# Fitting an antibody to the strands of TFB5

A site built largely from β-strands poses a double problem: its exposed backbone needs well-aligned hydrogen-bond partners, while its mix of greasy and charged side chains needs matching shape and chemistry. Here an antibody Fv faced such a site on TFB5, a subunit of the general transcription and DNA repair factor IIH, from the PX clade. All structures and binding effects below came from a prediction model, not from bench experiments.

Target sequence: MSNVRTSRKGVLITCDVPTKQFILHLNSKQAQGFIINDLDETHLFVEASAVHEIREQLERLQEMNVYVRQA

Starting antibody: VH: QVQLQESGPGLVKPSETLSLTCTVSGYSISGLYYWGWIRQPPGKGLEWIGSISGSGVTYYNPSLKTRVTISVDTSKNQFSLKLSSVTAADTAVYYCARIDIYYSDDSGHIHVIFDIWGQGTMVTVSS VL: QSALTQPPSASGSPGQSVTISCTGTSSDVRLLNSVSWYQQHPGKAPKLMIYEVSKRASGVPDRFSGSKSGNTASLTVSGLQAEDEADYYCSSWGLEELGVFGGGTKLTVL

Predicted structure:
């Protein structure tokens, strides 16, 4: 019996309130959800594997690069 | 074995930009860890400067935020620090580190651990 | 001013126990739920000793233990040995600072 998860790597996302509400909406559309912790009005801790999809959906919505400057 | 190694000039003139690179071996920098810079003035404590995730999410110490840029070069498996407008107060040993940020089922909390450190490089700001 | 406060020094004789404290602000109780401890010998990089308040990192002897009570986390070094002489830092995180370090404690073995 070995499918017990012991830790989940995540990314702390800082964003404005409307953007956070959009991310919460994306999360509600998924059976498992990708939000590990809802920390406050402007902070979320999300599964690290979800960051790419979140970025893609935000770019599609706003047609802008909202969160991350390219290295 | 995962290893981190700092490189860059050991002497920087006041008002110029301090520029350091950390080379990561044994693990892809675009993985699931954060990569950070920490400094320690001679005889003083540790100060976190900032970090960047493998996916490009950055966090900077609010006290340094206006002067700090951290970036990743995935083709060289390196990340870098630029600290602008330096003064003597920026003289320190600079460390790069791998940072594990995770939620633990055991504790029910989020943890931030600096689990692998470079050896450190001394940077002196002097005319 | 760090949100984590440590005494600047501590000391003990070989074979004794010493406890180093790390006190957080009462306004952020989250701070003490995620304490880590780092050992730093002179001229060397810090080394992770304790994480998640009380778990030992790989290769760390069981004479190093961590705990918390109220608004204070503690690192206890039992069976004190000469090589334990080093600086010790507690660390945690907050929403604005992913790395919060205490001021450090110099442990002297008498």
């Amino acid at each position: 019996m070995s499918n017990v998860r012991t830790s989940r790597k995540g990314v702390l996302i800082t964003c404005d309130v409307p953007t956070k509400q959009f991310i919460l909406h994306l999360n509600s559309k998924q059976a498992q959800g990708f939000i590990i912790n809802d920390l406050d009005e402007t902070h979320l801790f999300v599964e690290a594997s979800a960051v790419h999809e979140i970025r893609e959906q935000l770019e599609r919505l706003q047609e802008m690069n909202v969160y991350v400057r390219q290295a | 074995q995962v290893q981190l190694q700092e490189s860059g000039p050991g002497l920087v003139k006041p008002s110029e930009t301090l520029s350091l690179t950390c080379t990561v071996s044994g693990y892809s920098i675009s993985g699931l860890y954060y990569w950070g810079w920490i400094r320690q003035p001679p005889g003083k404590g540790l100060e976190w400067i900032g970090s960047i995730s493998g996916s490009g999410v950055t966090y900077y110490n609010p006290s340094l935020k206006t002067r700090v840029t951290i970036s990743v070069d995935t083709s060289k498996n390196q990340f870098s620090l630029k600290l602008s407008s330096v003064t003597a107060a920026d003289t320190a040993v600079y460390y790069c580190a791998r940072i594990d940020i995770y939620y633990s089922d055991d504790s029910g909390h989020i943890h931030v651990i600096f689990d692998i450190w470079g050896q450190g490089t001394m940077v002196t700001v002097s005319s | 001013q760090s949100a984590l406060t440590q005494p600047p020094s501590a000391s003990g004789s070989p074979g004794q126990s010493v406890t180093i404290s790390c006190t957080g602000t009462s306004s952020d109780v989250r701070l003490l739920n995620s304490v880590s401890w780092y050992q730093q010998h002179p001229g060397k990089a810090p080394k992770l000793m304790i994480y998640e308040v009380s778990k030992r990192a790989s290769g760390v002897p069981d004479r190093f233990s961590g705990s918390k009570s109220g608004n204070t986390a503690s690192l206890t070094v039992s069976g004190l040995q000469a090589e334990d002489e080093a600086d010790y830092y507690c660390s945690s995180w907050g929403l604005e600072e992913l790395g919060v370090f205490g001021g450090g404690t110099k442990l002297t073995v008498l």

Numbering is sequential along each chain, without an antibody scheme. Antibody residues are marked heavy or light, and each design was compared with the baseline, the best design up to that point.

## The apolar patch and the CDR-H3 strand pairing

The first design combined heavy I110Y in CDR-H3 with light L95H in CDR-L3. Heavy I110 had rested against target N37, L39 and F45, and light L95 against target L39 and H43. The predicted result was a large regression from the baseline.

The antibody could not be placed reliably, so there were no new contacts to read. Putting larger or more polar rings around target L39 may have spoiled an apolar fit, though neither replacement could be blamed alone.

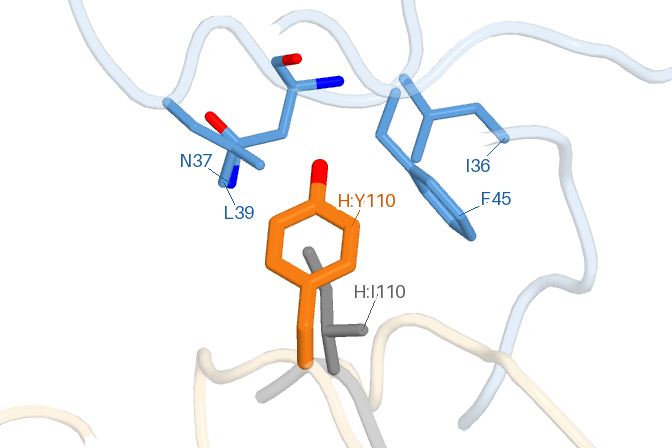
Heavy I110Y beside target I36, N37, L39 and F45, with the old side chain gray, the new one orange and target residues blue. Dashes in these pictures mark polar contacts in a single prediction; only those that persist from model to model count as bonds in the text.

Next came heavy D105E and F114Y, both in CDR-H3. Heavy D105 had touched target T6 and shared a backbone hydrogen bond with it, while heavy F114 had no stable target contact. The pair enhanced predicted affinity and was carried forward.

Heavy E105 kept the same interactions, and heavy Y114 gained none. The contacts did not explain the improvement.

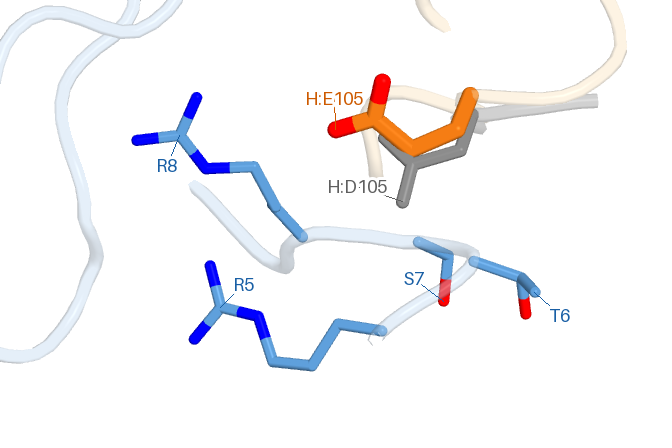
Heavy D105E with target R5, T6, S7 and R8.

Heavy Y102K replaced a CDR-H3 ring that lay against target S7 and K9. In its presence, modelled binding appeared diminished.

The lysine still reached both residues. A flat ring probably covered this stretch of strand better than a flexible chain, and a positive charge beside target K9 may have added a penalty.

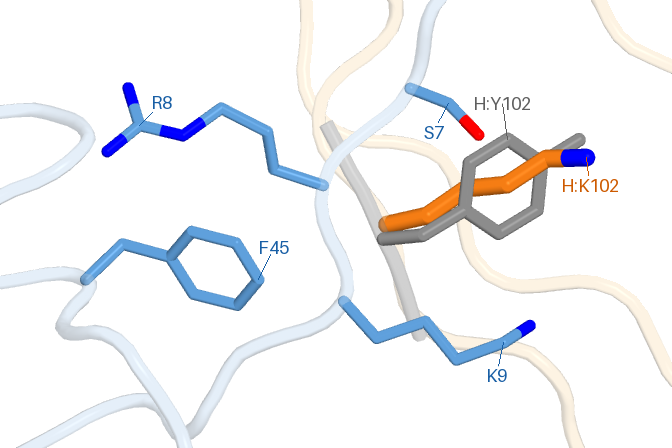
Heavy Y102K with target S7, R8, K9 and F45.

Heavy Y103F altered the neighboring tyrosine, which paired with the backbone of target R8 and leaned on target I36 and N37. On a quick read of the prediction, it seemed binding-neutral, and the baseline stood.

Phenylalanine preserved all those interactions, suggesting that the hydroxyl contributed little.

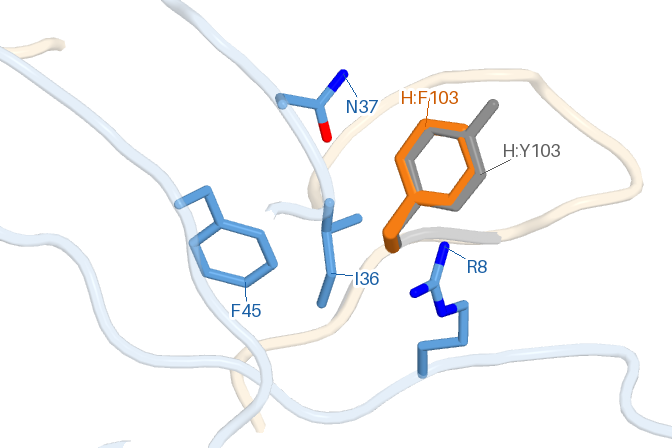
Heavy Y103F with target R8, I36, N37 and F45.

Heavy Y103S put a short polar side chain where that same ring met target I36 and N37. By the prediction, this likely made the antibody a looser binder.

The backbone bond to target R8 survived, but serine touched target F45 instead of I36 and N37. Together with the phenylalanine result, this pointed to the ring as the useful part of the side chain.

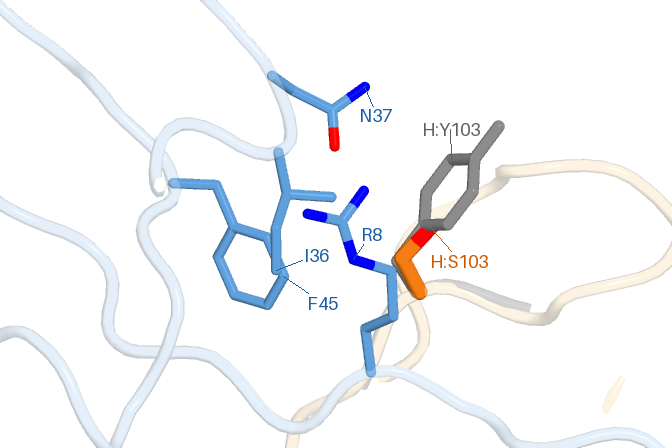
Heavy Y103S with target R8, I36, N37 and F45.

Heavy I101H, Y102E and E105T were then tried together. Heavy I101 had paired with the backbone of target G10 and touched target F45, heavy Y102 had covered target S7 and K9, and heavy E105 had paired with target T6. The computed outcome was a steep step down from the baseline.

No trustworthy binding arrangement emerged. Making two largely hydrophobic positions polar may have undermined the strand pairing, but the individual effects could not be separated.

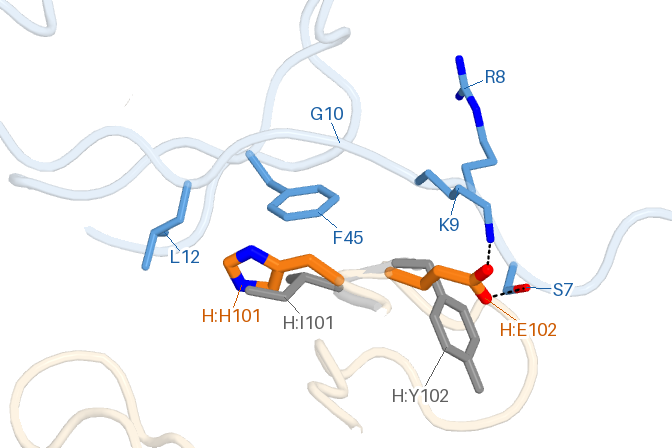
Heavy Y102E and I101H with target S7 through G10, L12 and F45.

## Around target K9, G10 and F45

Heavy L32Y changed a CDR-H1 leucine that sat against target K9. The replacement was roughly neutral for predicted affinity and was not kept.

Tyrosine retained that contact and also reached helical target residues A48 and S49. Touching more surface did not in itself bring a gain.

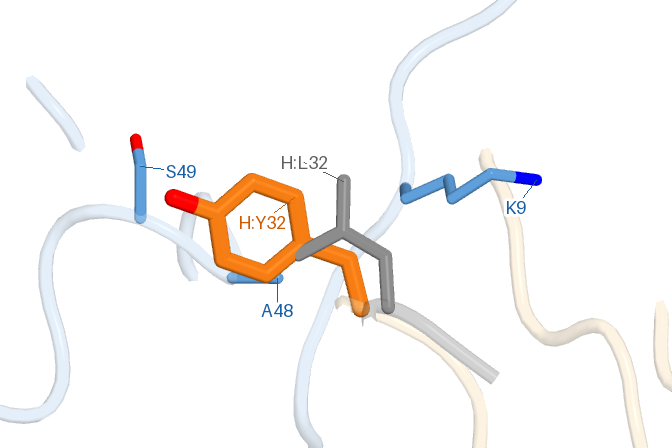
Heavy L32Y with target K9, A48 and S49.

Another design joined heavy I101A and I113L with light L32I. Only heavy I101 had engaged the target consistently, at G10 and F45. With these replacements, modelled binding appeared enhanced, and all three entered the baseline.

Alanine kept both the backbone bond and the contact with target F45, while the other two positions still made no lasting contact. A smaller side chain may have let the strands settle together more easily, although the other replacements could have helped by shaping the loops.

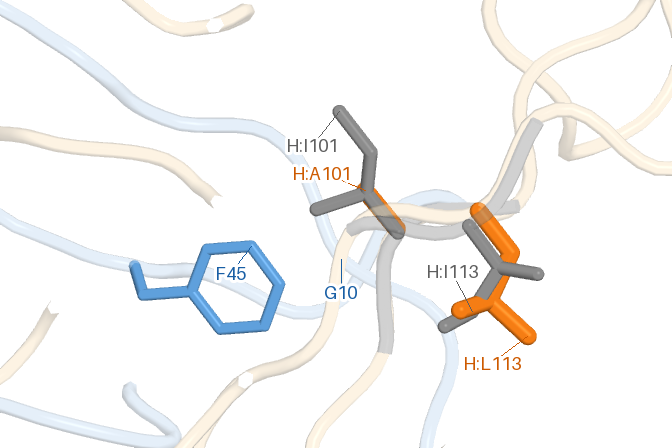
Heavy I101A and I113L with target G10 and F45.

Heavy A101S, Y102M and E105S followed. In the updated baseline, these positions met target G10 and F45, target S7, and target T6, respectively. The short verdict from the prediction was that the trio seemed to hurt binding badly.

Each serine kept its backbone pairing and added a hydrogen bond to the target backbone, and methionine still touched target S7. However, heavy S101 lost target F45, and heavy S55 lost a contact with target H52. The new bonds may not have repaid the cost of stripping water from the hydroxyls and giving up a ring.

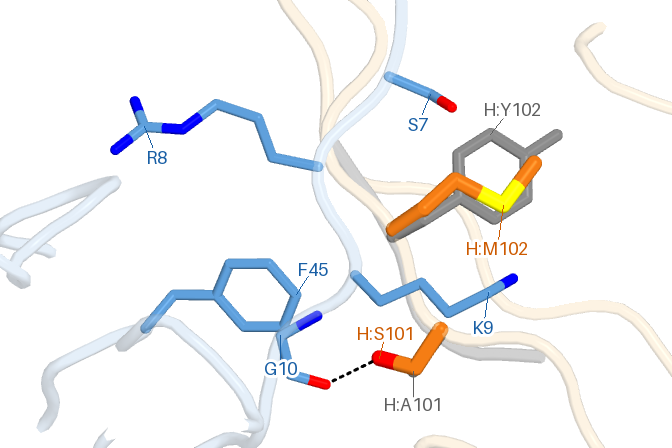
Heavy A101S and Y102M with target S7 through G10 and F45.

Heavy S104F was paired with heavy I110N. The serine had only grazed target T6 and S7, whereas the isoleucine lay across target N37, L39 and F45. The pair was predicted to make a much looser binder.

Heavy F104 now covered target R5, T6 and S7, and gains elsewhere included a salt bridge from heavy D106 to target R5. Heavy N110, however, had only a hydrogen bond to target N37, and heavy L32, Y33 and S55 each lost contacts. As with the earlier tyrosine at heavy 110, disturbing the apolar patch was a plausible but unisolated cause.

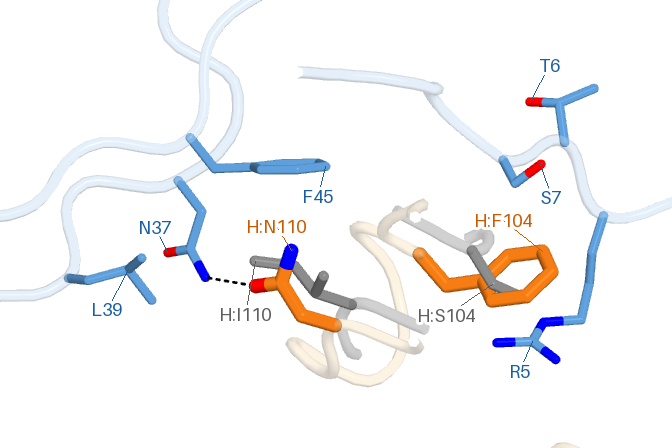
Heavy I110N and S104F with target R5, T6, S7, N37, L39 and F45.

## The helix and the surface around target L12 and H43

Heavy S55Y in CDR-H2 came with heavy A101Y. The serine had nestled against target V51 and H52, with its backbone hydrogen-bonded to target R55, and the alanine had met target G10 and F45. The model returned a regression from the baseline.

Both tyrosines kept their backbone bonds but lost the packing, and heavy Y34 lost its bond to the backbone of target L12. One or both rings were probably too large for the space.

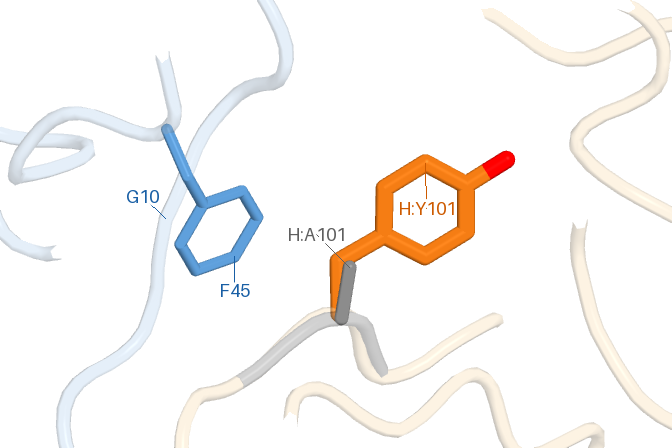
Heavy A101Y with target G10 and F45.

Heavy A101M and Y102T were combined with light L95Q. The old residues had contacted target G10 and F45, target S7, and target L39 and H43, respectively. These replacements sharply reduced predicted affinity.

Methionine reached target L12 and F45 but lost the backbone bond to target G10. Threonine shifted to target R8 and K9, and glutamine traded leucine's packing for a bond from its backbone to target H43. Other contacts rearranged too. Weakened strand pairing and lost apolar cover were both plausible causes.

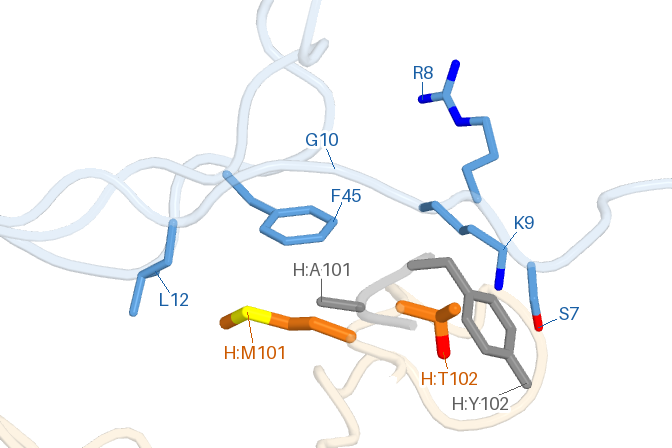
Heavy A101M and Y102T with target S7 through G10, L12 and F45.

Heavy Y34H changed a CDR-H1 tyrosine that touched target V11 and hydrogen-bonded to the backbone of target L12. With histidine present, computed binding appeared stronger, and this became the baseline.

Histidine stayed against target V11 but bonded to the backbone of target G10 instead. Heavy Y102 regained target K9 and light L98 picked up target L12, while heavy A101 lost target F45. The shorter ring probably allowed a better seating across the strand.

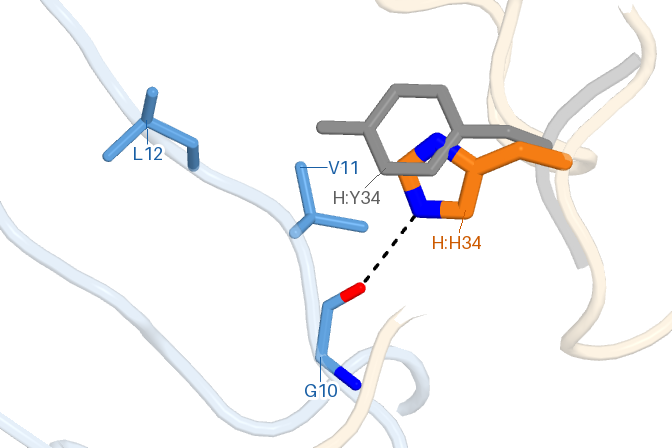
Heavy Y34H with target G10, V11 and L12.

Heavy S55R and E105I were tried with light L95R. Heavy S55 had met target V51 and R55, heavy E105 had paired with target T6, and light L95 had rested on target L12 and H43. In brief, the combination seemed to hurt predicted binding severely.

The antibody adopted a different pose. Heavy I105 lay against target H25, V68 and Q70 and paired with the backbone of target R69. Heavy R55 merely brushed target N65, and light R95 had no stable partner. Two bulky cations may have been unwelcome at an original site already rich in basic residues.

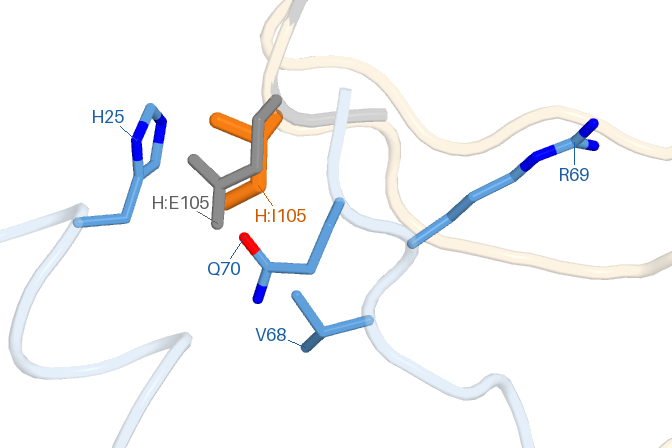
Heavy E105I with target H25, V68, R69 and Q70, the old binder overlaid on the new pose.

Light E96K reversed the charge of a CDR-L3 residue that only skimmed target H43. By the prediction, it likely left the antibody neither tighter nor looser, and it was not kept.

Lysine made no persistent contact, consistent with a position on the fringe of the interface.

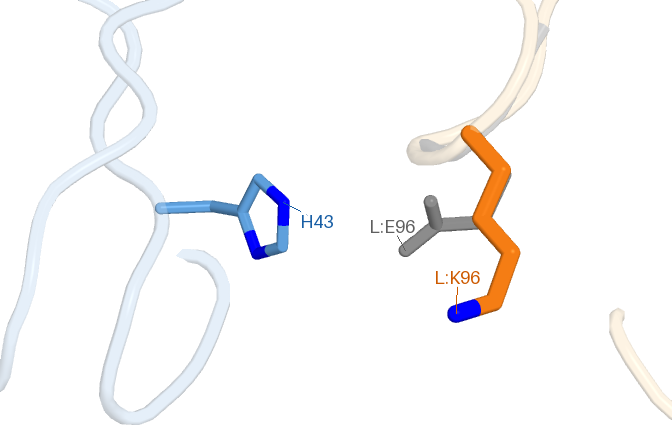
Light E96K with target H43.

## The whole interface

The best design carried heavy Y34H, I101A, D105E, I113L and F114Y, plus light L32I. It was predicted to bind far better than the starting antibody, with a confidently modelled interface.

Final sequence: VH: QVQLQESGPGLVKPSETLSLTCTVSGYSISGLYHWGWIRQPPGKGLEWIGSISGSGVTYYNPSLKTRVTISVDTSKNQFSLKLSSVTAADTAVYYCARIDAYYSEDSGHIHVLYDIWGQGTMVTVSS VL: QSALTQPPSASGSPGQSVTISCTGTSSDVRLINSVSWYQQHPGKAPKLMIYEVSKRASGVPDRFSGSKSGNTASLTVSGLQAEDEADYYCSSWGLEELGVFGGGTKLTVL

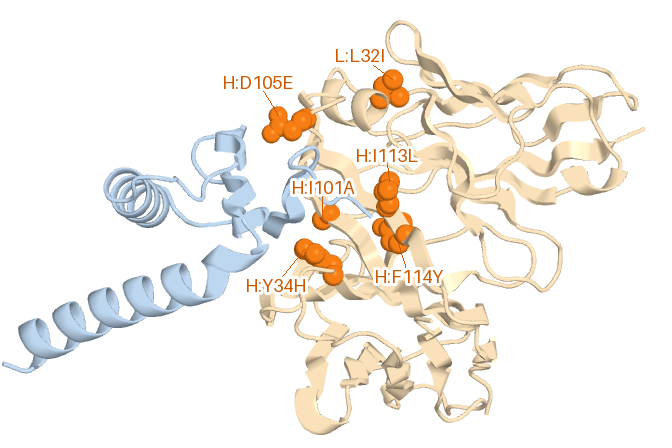
The final complex, with the target pale blue, the binder pale orange and side chains that differ from the start as orange spheres.

The predictions favored a CDR-H3 whose backbone at heavy 101, 103 and 105 paired with target G10, R8 and T6, alongside a salt bridge from heavy D100 to target K9. Single replacements supported tyrosine at heavy 102, an aromatic ring at heavy 103 and histidine at heavy 34. Combined replacements suggested, less firmly, a small apolar residue at heavy 101, glutamate at heavy 105, a small residue at heavy 55, and aliphatic side chains at heavy 110 and light 95.

They disfavored designs that removed the rings along the strand, crowded heavy 55 or 101, or made the aliphatic contacts polar or charged. Extra hydrogen bonds did not rescue designs that gave up that packing.